# Substitutions in a minibinder against a DUF3168 protein

This site on a DUF3168 domain-containing protein from Desulfobulbaceae mixes nonpolar side chains with polar and charged ones, largely on loops and strands. A binder has to cover the greasy parts without stranding polar groups away from water. All structures and binding effects here were computed, not observed in experiments.

Target: MNELLEAVRKALSEGMPEIRDVFIATDEQVLPAGARLPCIGIKDGTIKTRKLTCGVTEKTLQLSIIAWSPQGKDAAQVTGDPTQPGVVQMIRDIEDVLDENMLSIVGMTYAGPVEEAESRLFINKQNKTIQQKIIIFEYERER

Starting binder: GEYLHLTNPEEVFKNYYITFSDKDVENGGSYYVKDKNGKPIARLPAKDFKSALEVFEAAKKIIQQ

The two are predicted to dock like this:
């Protein structure tokens, strides 16, 4: 899992240079102090291990890719403003970087999106509104 | 590093959250107030509000009814 999380972080940081902060997240609703919006968090998910015939092991690993962006000042503006992407566009860009990308990890045989939650609206203690969108990626690795 | 919790600060949102969908194109999208089970209890067309803060205030009134 740690190898996968770091490989995803690196791929997103390099593939999306407009996003200043790409980090390993501990919780969907927790940002590092000083994180610059828009930003991306990568959170570990489920690990399933399946023994195949002859003792071969397959691991299915899921992780959450979390996009955060400031909510535009207009309530109707969810796709971002002219100067920064909204979370919907960020999720599309994340897919473009990660879909079918085996990250040069030995034994990795599958990488793809499996679930996408609806966008959520949050307000922080300073009354700043922040949009969030999460996509679940699945990876399959053998031996 | 220090972390900031991204939580809705008001007690009224303890059991409710707000989602957005861009599918309601005529209204510039819609916000939905959902209970903790994901059931939508209200739809708030985005064009009816000047800001997302107004959406939070409207959602609070609906929940407190």
């Amino acid at each position: 899992m740690n190898e996968l999380l770091e490989a995803v972080r690196k791929a997103l940081s390099e593939g999306m240079p407009e996003i200043r902060d790409v980090f390993i997240a501990t919780d969907e609703q927790v940002l590092p102090a000083g994180a610059r919006l828009p930003c991306i968090g990568i959170k570990d998910g489920t690990i399933k291990t399946r023994k195949l015939t002859c003792g071969v092991t397959e691991k299915t690993l899921q992780l959450s890719i979390i996009a955060w962006s400031p909510q535009g000042k207009d309530a109707a503006q969810v796709t971002g403003d002219p100067t920064q992407p909204g979370v919907v566009q960020m999720i599309r860009d994340i897919e473009d970087v990660l879909d079918e990308n085996m990250l040069s990890i030995v034994g990795m045989t599958y990488a793809g999106p499996v679930e996408e939650a609806e966008s959520r609206l949050f307000i922080n203690k300073q009354n700043k509104t922040i949009q969030q969108k999460i996509i679940i990626f699945e990876y399959e690795r053998e031996r | 590093g220090e972390y900031l919790h991204l939580t809705n600060p008001e007690e009224v949102f303890k059991n409710y959250y707000i989602t957005f969908s861009d599918k309601d194109v005529e209204n510039g999208g819609s916000y939905y107030v959902k209970d903790k089970n994901g059931k939508p209890i209200a739809r708030l067309p985005a064009k009816d509000f000047k800001s997302a803060l107004e959406v939070f205030e409207a959602a609070k009134k609906i929940i407190q009814q």

## Step 1: A52V/F56E

The A52V/F56E variant was predicted to bind less tightly than the starting design, with no reliable pose. On the binder's helix, A52 had touched target Q71, L121 and T129, and F56 had covered target L121, F122, I123 and T129. Crowding by valine or burial of glutamate could explain the loss.

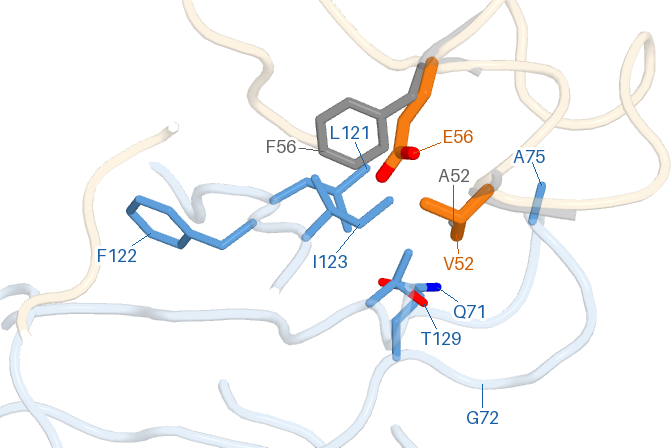
A52V/F56E laid onto the earlier pose near target Q71, L121 and F122, with old side chains gray, new ones orange and target residues blue. Here and below, any dashes link polar atoms that lie close in one sampled model; the description keeps to bonds found in a majority of the models.

## Step 2: A46F

With the running best as the baseline, A46F raised predicted affinity and was kept. Alanine in this binder loop had reached only target A76; phenylalanine also reached V78, plausibly burying more nonpolar surface. Binder F20 gained packing against target S119, R120 and Q131.

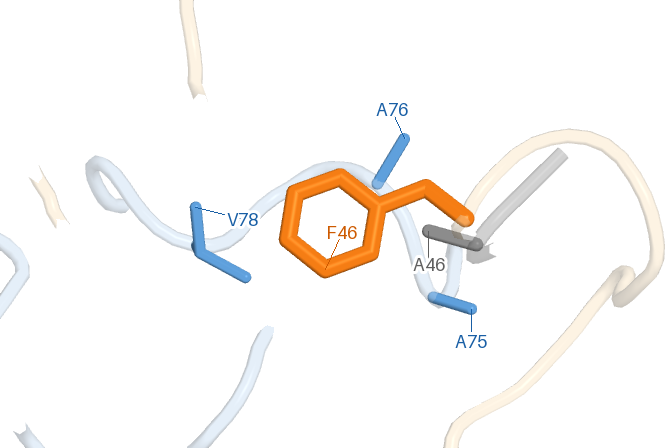
A46F with target A75, A76 and V78.

## Step 3: F56M

Taking on F56M brought a modelled loss of binding. Methionine held target L121 and I123 but gave up F122 and T129, suggesting that in this background it covered the patch less fully than the ring.

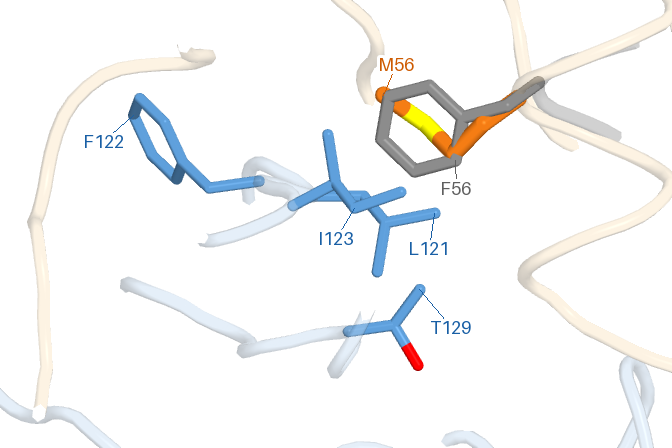
F56M with target L121, F122, I123 and T129.

## Step 4: Y17S/F46A

Carrying Y17S/F46A, the binder was impaired in predicted binding and lacked a dependable pose. The ring against target A76 and V78 was gone, as was the tyrosine against target R120. The starting design had docked with A46, which implicated Y17S in the lost pose.

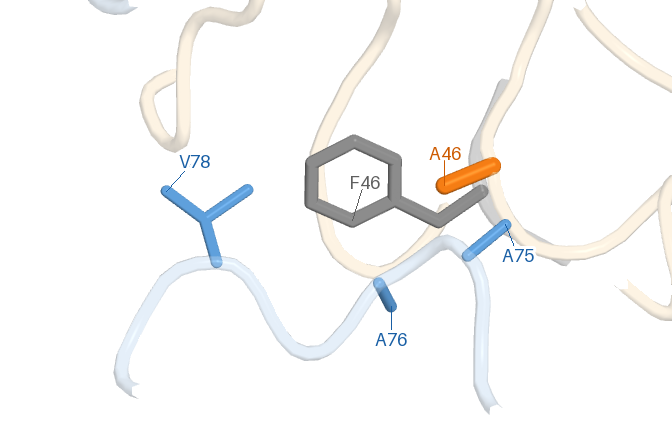
F46A with target A75, A76 and V78.

## Step 5: T7L

The T7L variant was predicted to bind more tightly and became the running best. Threonine in the binder's N-terminal loop had only grazed target F122 and I123. Leucine packed against target Q29, L31, W68 and F122 and made a backbone hydrogen bond with Q29. Binder L6 left target L31 and W68, so the loop apparently shifted to seat L7 in this largely nonpolar patch.

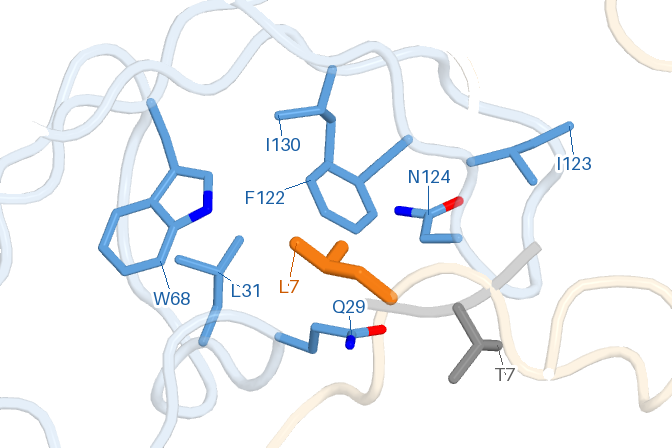
T7L with target Q29, L31, W68 and F122.

## Step 6: P9N

Against the running best, P9N lowered computed affinity. Proline had rested on target K125; asparagine retained that contact, packed against target N124 and hydrogen-bonded to its backbone. These contacts did not explain the decline, though proline may have usefully stiffened the loop.

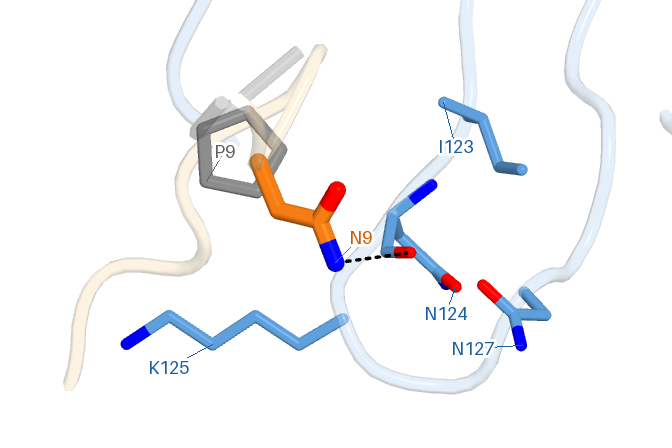
P9N with target N124 and K125.

## Step 7: H5F/F49M/A52Y

Adopting H5F/F49M/A52Y produced a large predicted loss of binding, with no trustworthy pose. Binder H5 had bonded backbone to backbone with target L31 and touched A33, while binder F49 had barely met target A75. Tyrosine may have been too bulky for A52's place against target Q71, L121 and T129, but it was not tested alone.

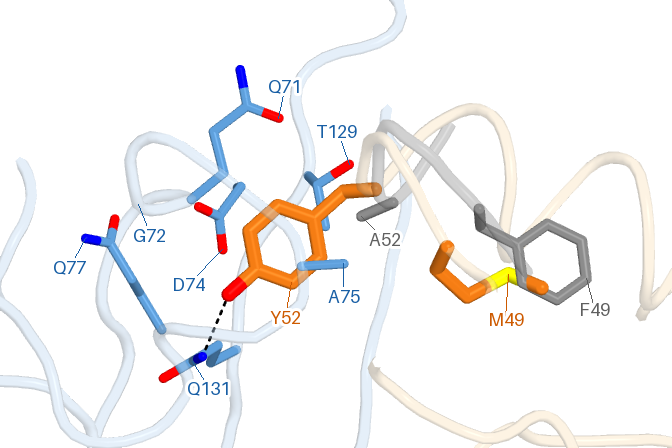
A52Y and F49M with target Q71, A75 and T129.

## Step 8: L7V

With L7V, the binder was impaired in modelled binding. Valine only brushed target Q29 and F122, losing leucine's packing on L31 and W68 and the backbone bond with Q29. Like threonine, it is short and branches near the backbone, probably limiting its reach.

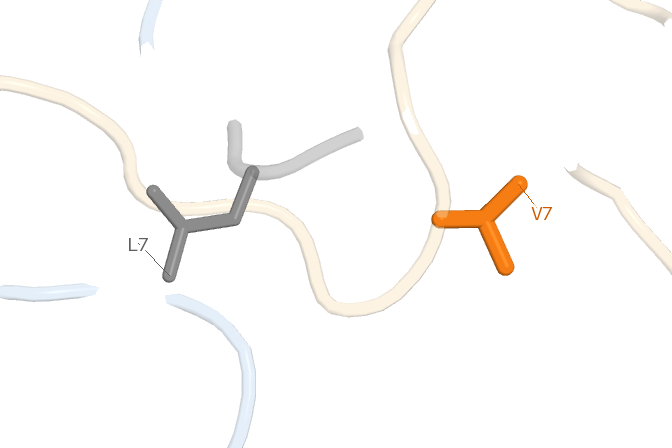
L7V, with the old binder laid onto the new pose and no target residue drawn.

## Step 9: Y3N/F56M

The Y3N/F56M variant was predicted to bind more tightly, and both substitutions were kept. Binder N3 still touched target A33 but lost the backbone bond Y3 had made there. Binder M56 covered target L121, F122 and I123, giving up only T129. F56M alone had fared worse, so Y3N or the presence of L7 may have mattered; the contacts offered no clear reason for the gain.

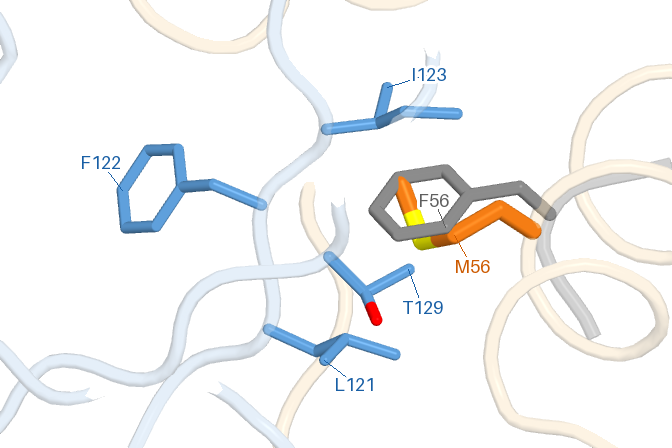
F56M with target L121, F122, I123 and T129.

## Step 10: L4E/H5M/L6K

Relative to the running best, L4E/H5M/L6K raised predicted affinity and was carried forward. Binder E4 stayed on target V30 but left P32. Binder M5 kept the backbone bond with target L31 and packed on L31 and N124 instead of A33. Binder K6, like L6, only skimmed the target, while binder L7 regained packing on target L31, lost in the previous step. Better coverage of L31 may have helped, though no substitution was isolated.

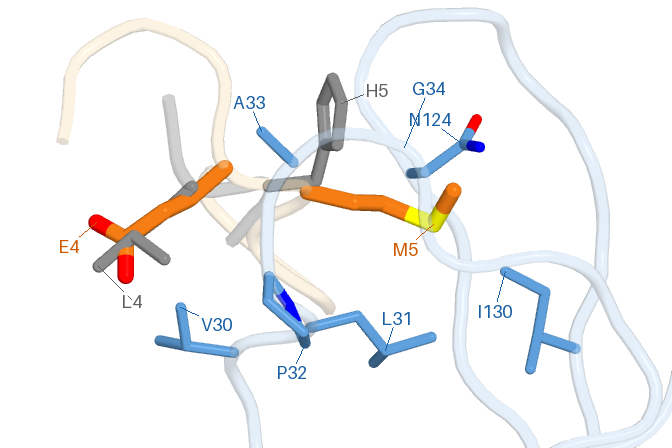
H5M and L4E with target V30, L31, P32 and N124.

## Step 11: M56Y

Introducing M56Y caused a large computed loss of binding. Tyrosine touched only target I123, abandoning L121 and F122, and binder L7 and F13 also lost contacts. Since phenylalanine had fitted earlier, the added hydroxyl may have been hard to accommodate.

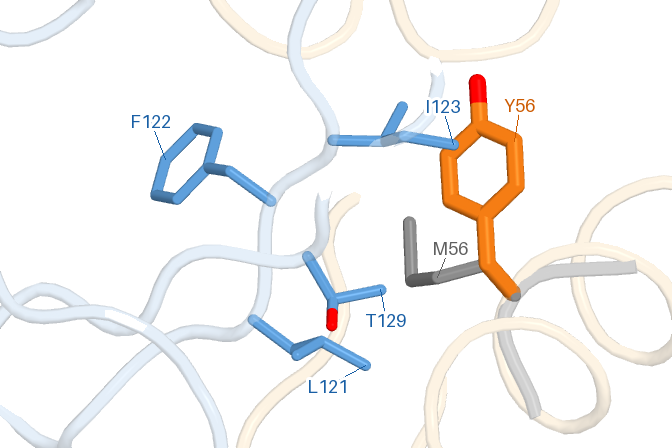
M56Y with target L121, F122, I123 and T129.

## Step 12: L7Y/I18F/D22E

Carrying L7Y/I18F/D22E, the binder was severely impaired in predicted binding, and its placement was uncertain. Binder L7 had packed on target Q29, L31 and F122, binder I18 had paired with target L121 along the strand, and binder D22 had touched target V88. Either new ring could have crowded a close fit.

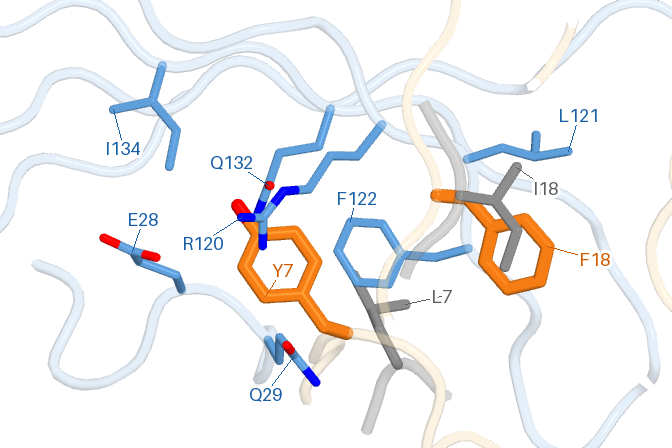
L7Y and I18F laid onto the earlier pose, with target Q29, L121 and F122.

## Step 13: K6R/N8D/D22E

The K6R/N8D/D22E variant was expected to bind less tightly than the running best. Binder R6 formed a salt bridge with target D27, which K6 had not. Binder D8 preserved asparagine's contacts with target F122 and I123, and binder E22 stayed on target V88. The contacts left the loss unexplained, although desolvating a charge at position 8 could be costly.

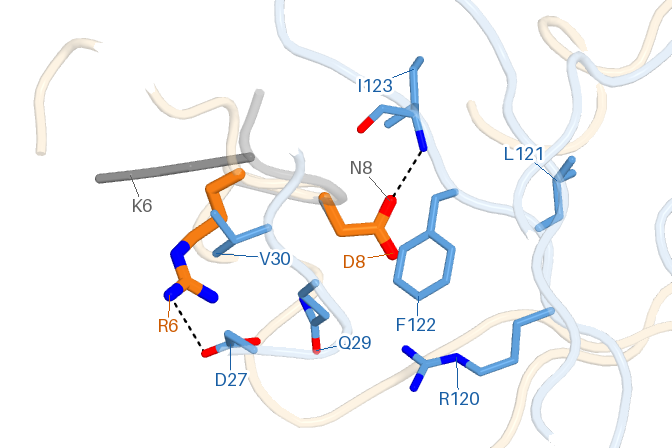
N8D and K6R with target D27, F122 and I123.

## Step 14: N3Y/L7T/Y17F

Measured against the running best in the modelling, N3Y/L7T/Y17F sharply lowered predicted affinity. Binder Y3 gained a backbone bond with target A33, and binder F17 stayed on target R120. However, binder T7 lost target L31, and binder N8 lost a backbone bond with target I123. This echoed earlier results with short side chains at position 7, without isolating the cause.

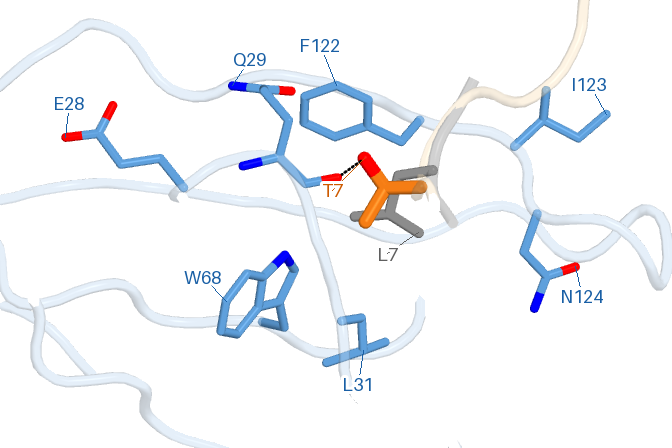
L7T with target Q29, L31, W68 and F122.

## Step 15: I18L/A52E

Taking on I18L/A52E led to a large predicted loss of binding and no credible pose. Binder I18 and A52 had both packed on target L121. Leucine favors strands less than isoleucine, and glutamate brought bulk and charge to alanine's place, so either could have been responsible.

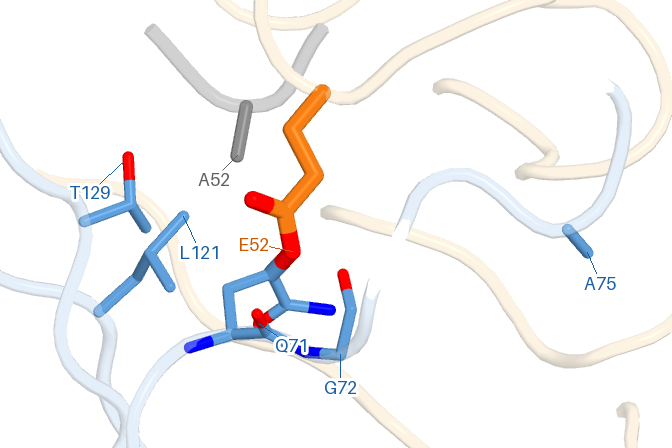
A52E with target Q71, L121 and T129.

## Step 16: K6E/F13L/K50L

With K6E/F13L/K50L, the binder was impaired in computed binding. Position 6 remained peripheral, and binder L50 kept the backbone bond with target A75. Binder L13 scarcely reached target I123, where F13 had packed, and binder L7 lost its packing on target L31. Thinner nonpolar coverage was a plausible cause.

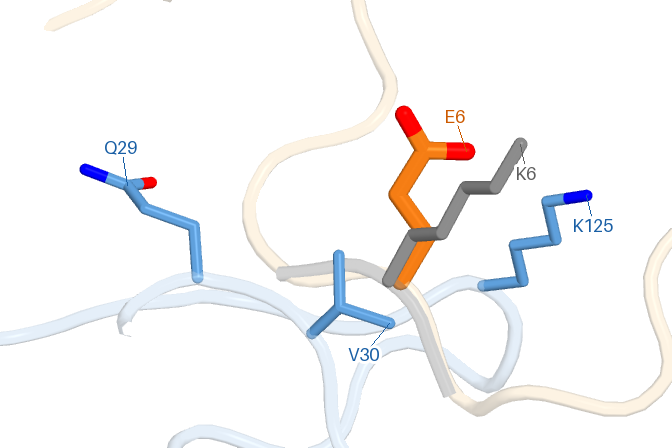
K6E with target Q29, V30 and K125.

## The final design

The overall best came from step 10 and carried Y3N/L4E/H5M/L6K/T7L/A46F/F56M. It had a confidently modelled interface and was predicted to bind far better than the start.

Final binder: GENEMKLNPEEVFKNYYITFSDKDVENGGSYYVKDKNGKPIARLPFKDFKSALEVMEAAKKIIQQ

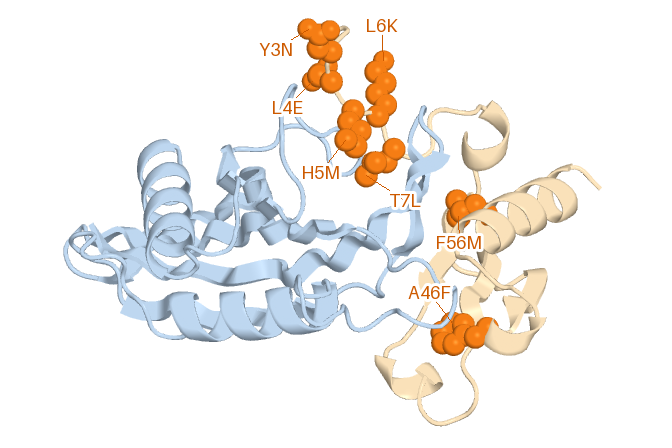
The final complex, with the target pale blue, the binder pale orange and side chains that differ from the start as orange spheres.

## What the target favors

The predictions favored backbone pairing flanked by nonpolar packing. Binder I18 and F20 paired with target L121 and S119, while binder M5, L7 and N8 bonded to target L31, Q29 and I123.

Among binder side chains, the clearest preferences were leucine at 7, reaching target L31 and F122, and phenylalanine at 46, over target A76 and V78. Position 56 suited methionine or phenylalanine against target L121 through I123, depending on background. The best design also retained P9, F13 on target I123, an aromatic at 17 on target R120, and a small alanine at 52. Peripheral positions 4 and 6 accepted charge.

The predictions disfavored short branched residues at 7 and tyrosine at 56. Every variant that enlarged 52 or replaced I18 lost its pose, though always with other substitutions present. Variants adding a hydrogen bond or salt bridge could still bind less well in the models, so such contacts alone were a poor guide.